# Shaping a nanobody against flagellar protein FliT

The starting design is a 123-residue nanobody that sits against a helical surface of Stenotrophomonas FliT, using all three CDR loops and part of its framework.

Target sequence: MDYEKLRDHFDVLAQQVVHDATSLGEHERKQKLLEMHQLVDRIVEVVPDHDDQASILCRLEDLVYRANSAINAAEQLENLRKKSALAYGWSLYAD

Starting design: EVQLLESGGGEVQPGGSLRLSCAASGFGLIRSMMSWYRQAPGKQREWVSVIFMTWFTIYAESVKGRFTISRDNAKNTLYLQMSSLRAEDTAVYYCVRIGRSSDGSNGSVTFYWGQGTLVTVKP

Here is the predicted structure of the unmutated complex.
């Protein structure tokens, strides 16, 4: 697989997660994180073990960090909404 | 001063297990990308595994499914759990911190290496 195609696919996915985290459901967030992990694994398979590999790993780490931060923020907001519903006597009796 | 001190190496039979430890000082593991590299006799150093600040873990194909990288931020210690060891896993294993250059240069990385710990898997 071509490194540039994998990198471009990873970059688009990372940007989608950062932009859309609050609009994604919990299942979709987990699926996109899994897809990001799969792309990192594939990228590492095609980049040889030398100086370029370390630079590429640093770049991937930065993007994963940003995506993960956006997902965590979205989950925290959802948890606050659930606490507010319980505080006003709301019931989440519909799952 | 950044220091990395590996331990846990030794001799083991094929199929055996070892756990390597790397005690870090002079920096916090929680804000670092940490890695293991290894160097077999007469070969170049090769990457084994990396753990991101987000706890995402990545492995070289040759060790995937057999090795597990982890860290304990409270103890500031990085680990490599090795199982199903083979003769080709014999090497000096290095704990490594990978970061960007302190001068802010894009594409530049800085390696901070430990002294290494020898793992010997008997033939």
């Amino acid at each position: 697989m071509d490194y540039e195609k994998l990198r471009d696919h990873f970059d688009v996915l990372a940007q989608q997660v950062v932009h859309d985290a609050t609009s994604l459901g919990e299942h979709e967030r987990k699926q996109k994180l899994l897809e990001m992990h799969q792309l990192v694994d594939r990228i590492v398979e095609v980049v040889p073990d030398h100086d370029d590999q370390a630079s590429i790993l640093c770049r991937l780490e930065d993007l994963v960090y940003r995506a993960n931060s956006a997902i965590n923020a979205a989950e925290q907001l959802e948890n606050l909404r659930k606490k507010s519903a319980l505080a006003y006597g709301w019931s989440l009796y519909a799952d | 001063e950044v220091q990395l001190l590996e331990s846990g190496g030794g001799e083991v039979q094929p199929g055996g297990s070892l756990r390597l430890s790397c005690a870090a000082s002079g920096f916090g593991l929680i804000r670092s990308m940490m890695s293991w590299y290894r160097q077999a006799p007469g070969k170049q150093r090769e990457w084994v595994s990396v753990i991101f600040m987000t706890w995402f873990t990545i492995y070289a194909e040759s060790v995937k499914g057999r090795f597990t990288i982890s860290r304990d931020n409270a103890k500031n210690t990085l680990y490599l759990q090795m199982s199903s060891l083979r003769a080709e896993d014999t090497a000096v294993y290095y704990c490594v911190r990978i970061g960007r250059s302190s001068d802010g240069s894009n594409g530049s990385v800085t390696f901070y290496w430990g002294q290494g710990t020898l793992v010997t898997v008997k033939p």

All structures and all gains or losses in binding are computed, and none has been checked by measurement. Numbering runs sequentially along each chain, without an antibody scheme.

In CDR2, binder F52 rests on target L60, E61 and V64, while binder F56 and I58 together cover target H37, V40 and V44. CDR1 meets target L57, C58 and E61, and CDR3 reaches target A54 and S55. Each mutant is compared with its parent, the best design so far.

## The CDR2 and CDR3 contacts

Problem: What do T54M in CDR2 and V109Y in CDR3 do together?

Solution: The mutant comes out behind in the prediction. In the parent, T54 touches target V64, Y65 and N68, and V109 touches target A54 and S55. The larger replacements may fit poorly, but their placement is uncertain.

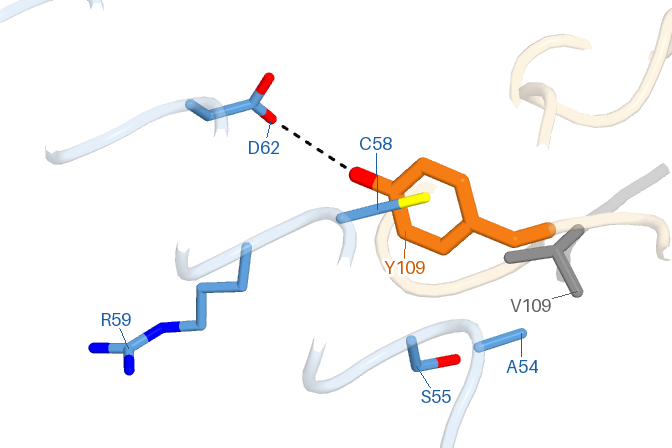
V109Y near target A54, S55 and C58, with the old side chain gray, the new one orange and target residues blue. Throughout, dashed lines are the polar contacts of just the one model drawn; the text goes by what most predictions agree on, which may be fewer bonds.

Problem: How do F56E in CDR2 and F111T in CDR3 fare?

Solution: The prediction puts them far behind. The mutations remove rings from target H37 and V40 and from target A54, respectively. Lost packing is a plausible cause, though no reliable binding arrangement emerges.

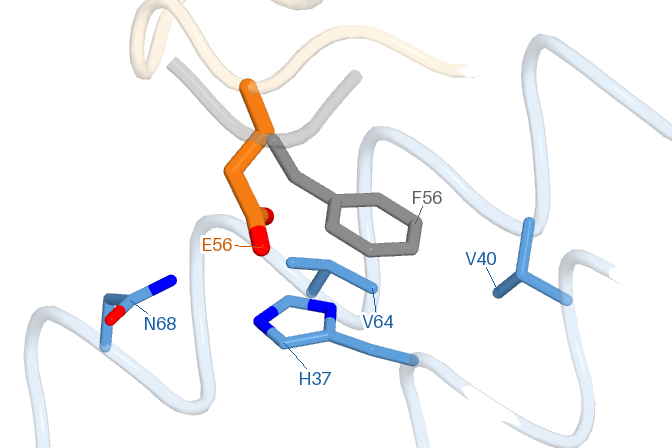
F56E beside target H37, V40 and V64.

Problem: What about M53V in CDR2 with F111E?

Solution: This pair comes out ahead in the prediction and is carried forward. V53 keeps the backbone hydrogen bond and packing with target E61 and adds target Y65. E111 only grazes target A54, while binder R100 gains contact with target C58. Neither mutation can be credited alone.

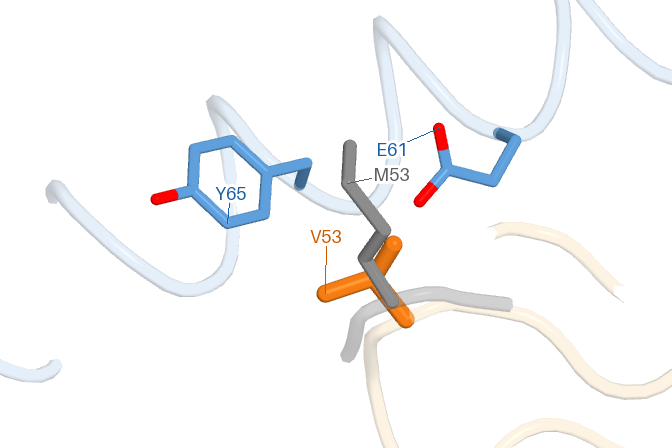
M53V beside target E61 and Y65.

Problem: How does I58N in CDR2 compare with this parent?

Solution: It falls far behind in the prediction. Isoleucine lies against target V40 and V44, whereas the asparagine mutant cannot be placed reliably. An amide's particular shape and hydrogen-bonding needs may not suit this spot.

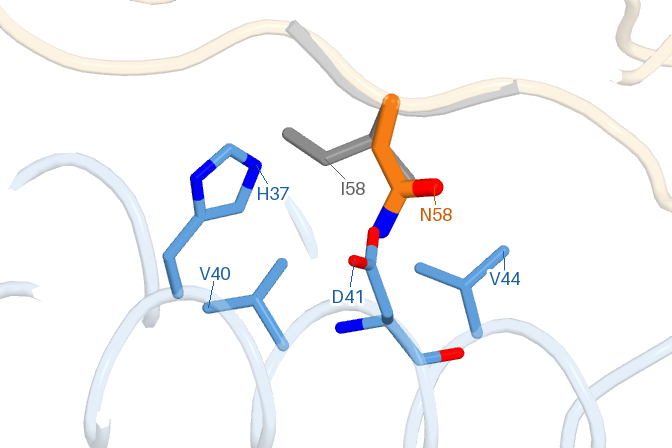
I58N laid onto the parent's pose, near target V40, D41 and V44.

Problem: What happens with two tyrosines, F56Y and E111Y?

Solution: The prediction has them about level, so the parent stays. Y56 keeps its packing on target H37 but trades target V40 and V64 for hydrogen bonds to target D41 and the H37 backbone. Y111 rests on target A54, while binder W47 loses target L57. These changes may offset each other.

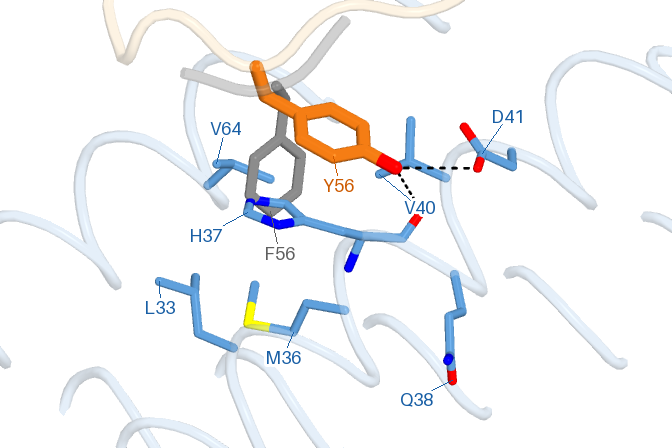
F56Y among target H37, V40, D41 and V64.

Problem: Where do T54R, I58R and V109Q leave the design?

Solution: Far behind in the prediction, with no dependable pose. In the parent, these compact residues cover target surface including V64, V40 and A54, respectively. Long charged or polar chains may be hard to accommodate there.

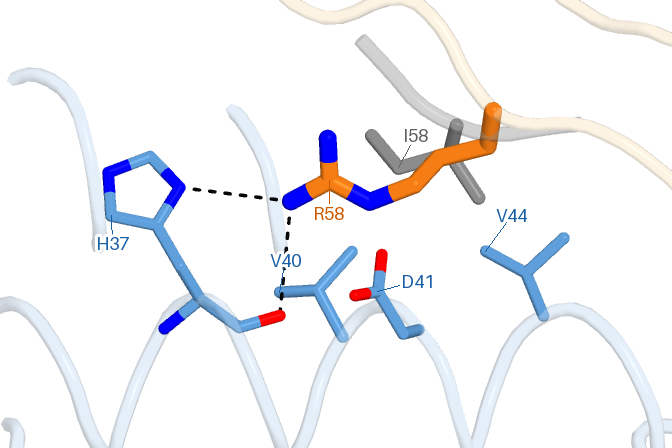
I58R near target V40, D41 and V44.

## Around the CDR2 rings

Problem: What follows from F56L with I98W in CDR3?

Solution: The mutant lands far behind in the prediction. Parent F56 covers target H37, V40 and V64, while I98 just brushes target A54 and C58. The new contacts are uncertain, so either the lost ring or the added bulk could matter.

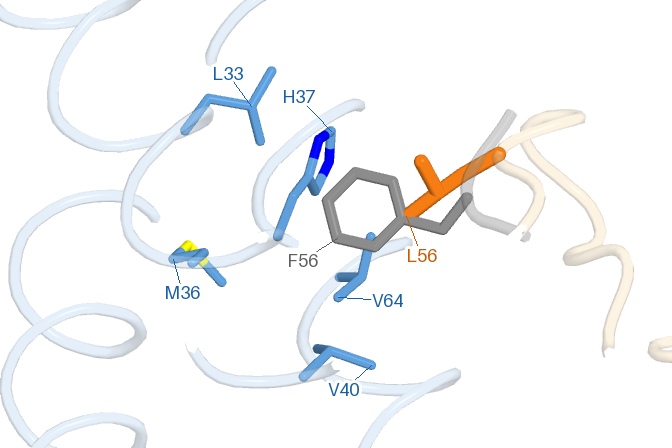
F56L beside target H37, V40 and V64.

Problem: How does the interface respond to F52W and V109P?

Solution: They come out far behind in the prediction. F52 sits among target V40, L60, E61 and V64, and V109 against target A54, S55 and C58. Tryptophan might crowd its site, or proline distort CDR3, but no trustworthy pose settles this.

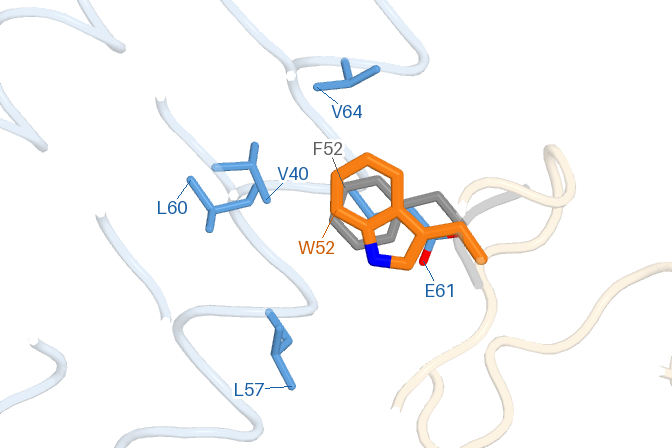
F52W among target V40, L60, E61 and V64.

Problem: What does F56G do alone?

Solution: It drops far behind in the prediction, without a settled pose. Glycine leaves no side chain to cover target H37, V40 and V64, and may also loosen CDR2.

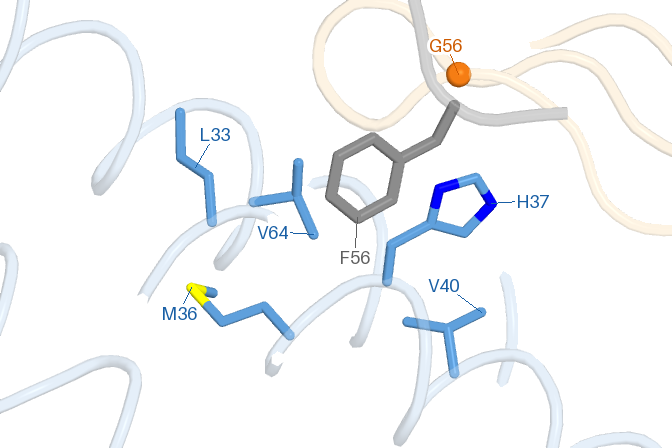
F56G laid onto the parent's pose, near target H37, V40 and V64.

Problem: What if F52M joins G99R and G104S in CDR3?

Solution: The trio finishes far behind in the prediction, with its placement unresolved. Parent G99 only skims target C58, and G104 has no lasting contact. Losing the well-packed F52 ring is a reasonable suspect, though it is not isolated.

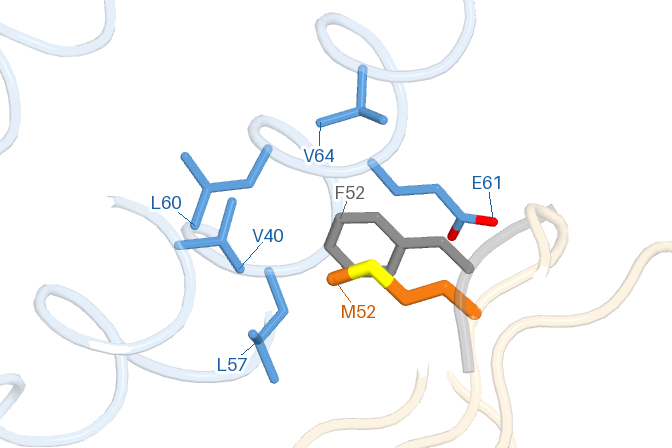
F52M among target V40, L60, E61 and V64.

Problem: How do F52H and I58F compare with the parent?

Solution: The prediction places them far behind and yields no firm arrangement. Histidine brings polarity to the site by target L60 and V64, and phenylalanine brings bulk to that by target V40 and V44. Either could disturb packing.

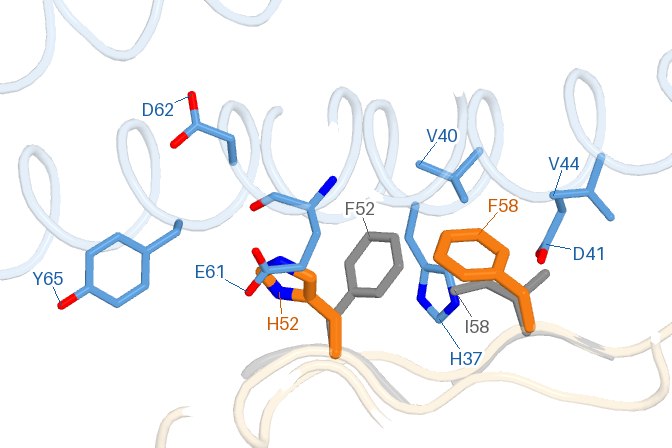
I58F and F52H laid onto the parent's pose, near target V40, V44 and E61.

Problem: What comes of F52Q with F56S?

Solution: This mutant is far behind in the prediction, and its pose is uncertain. Both rings on target V40 and V64 give way to polar groups, which probably cover those valines poorly.

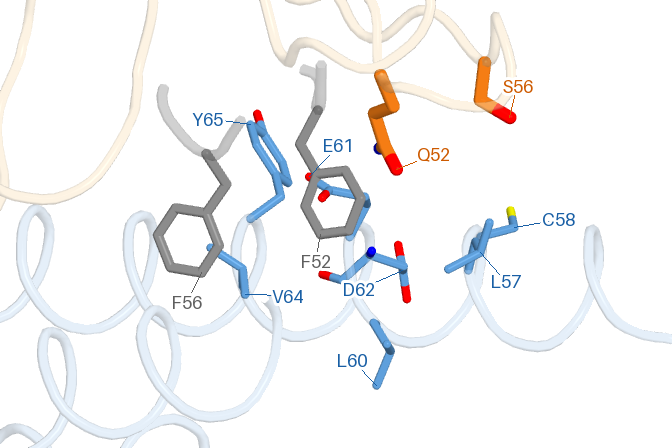
F52Q and F56S with target L60, E61, V64 and Y65.

Problem: What is the effect of F52R by itself?

Solution: It comes out far behind in the prediction. Arginine could in principle pair with target E61, but no convincing pose appears. The ring's other partners, target V40, L60 and V64, are hydrophobic and probably make a poor setting for charge.

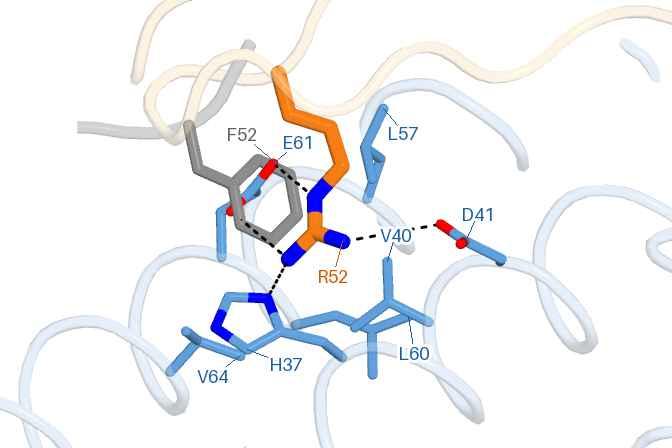
F52R among target V40, L60, E61 and V64.

## CDR1 and the neighbouring loops

Problem: How does M33L in CDR1 fare?

Solution: It moves ahead in the prediction and becomes the parent. Leucine touches the same target residues, L57, C58 and E61. Elsewhere, binder R100 gains a salt bridge to target D62, and binder E111 settles against target A54. The branched side chain may seat the loops better.

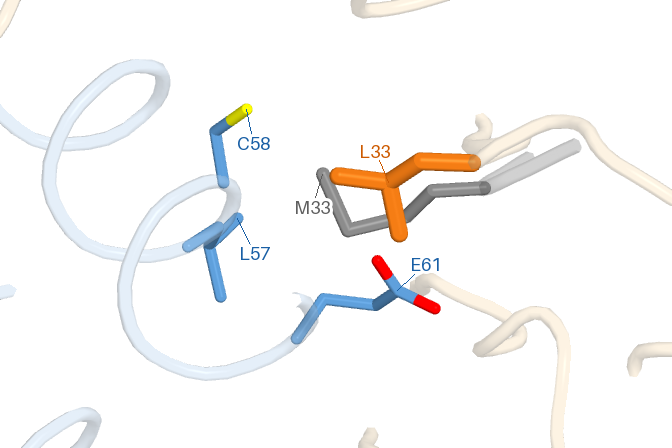
Binder M33L beside target L57, C58 and E61.

Problem: What does F56Y do alone in this parent?

Solution: It comes out ahead in the prediction and is kept. The ring still lies on target H37 and loses target V40, but tyrosine hydrogen-bonds to target D41 and the H37 backbone. Its hydroxyl appears to suit these polar partners. The earlier tie involved both E111Y and a different parent, either of which could explain the difference.

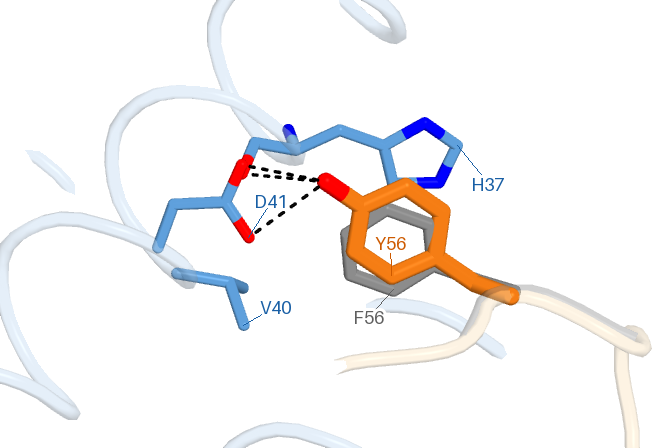
F56Y beside target H37, V40 and D41.

Problem: Where does I58S land?

Solution: About level in the prediction, so I58 stays. Serine exchanges packing on target V40 and V44 for a hydrogen bond to target D41, and binder Y56 picks up target V40. This may compensate in a way that asparagine, tried in an earlier parent, could not.

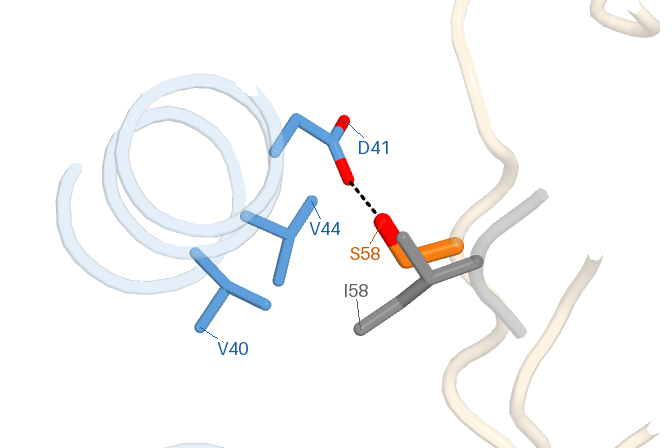
I58S beside target V40, D41 and V44.

Problem: What results from combining binder L33F, F52N and Y56V?

Solution: The prediction leaves the mutant far behind, with no clear docking. It enlarges the residue against target L57 and C58, removes the ring on target L60 and V64, and deletes the hydroxyl near target D41. Their effects cannot be separated.

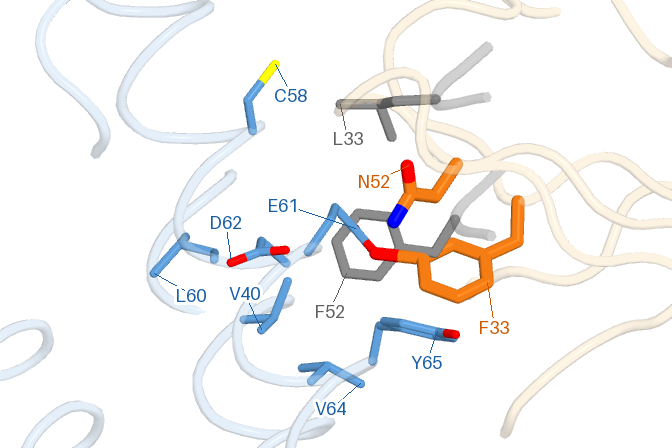
Binder F52N and L33F near target C58, L60, E61 and V64.

Problem: What about I30S in CDR1 with G99R and T110I in CDR3?

Solution: The mutant comes out ahead in the prediction, and all three are kept. None of these positions had steady target contact, and now only R99 grazes target C58. Binder Y37 gains a hydrogen bond to target Q53, while binder R100 leaves target C58. The contacts do not clearly explain the gain.

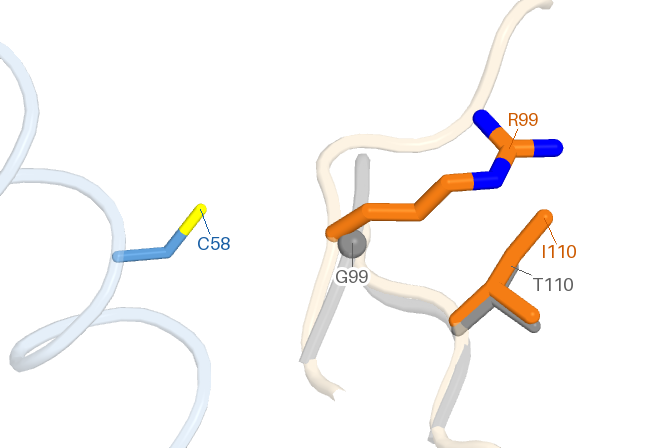
G99R and T110I with target C58.

## The whole interface

The best design carries I30S, M33L, M53V, F56Y, G99R, T110I and F111E. It comes out far ahead of the start in the prediction, with a confidently modelled interface.

Final design: EVQLLESGGGEVQPGGSLRLSCAASGFGLSRSLMSWYRQAPGKQREWVSVIFVTWYTIYAESVKGRFTISRDNAKNTLYLQMSSLRAEDTAVYYCVRIRRSSDGSNGSVIEYWGQGTLVTVKP

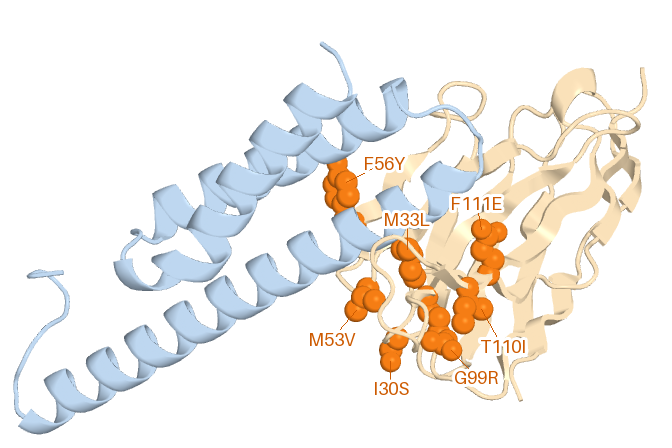
The final complex, with the target pale blue, the binder pale orange and side chains that differ from the start as orange spheres.

The predictions favor a binder centred on CDR2: phenylalanine at 52 against target V40, L60, E61 and V64, and tyrosine at 56 to combine packing and hydrogen bonding at target H37 and D41. Binder position 58 accepts isoleucine on target V40 and V44 or, alongside Y56, serine bonded to target D41. Leucine is preferred to methionine at binder position 33. Binder V53 against target E61 and Y65, and V109 against target A54, S55 and C58, extend the packing, though neither position was varied alone.

The clearest things to avoid in the binder are arginine at 52, glycine at 56 and asparagine at 58. Every mutant that replaces F52, or removes the aromatic ring at 56, comes out far behind in the prediction, although most carry other mutations too.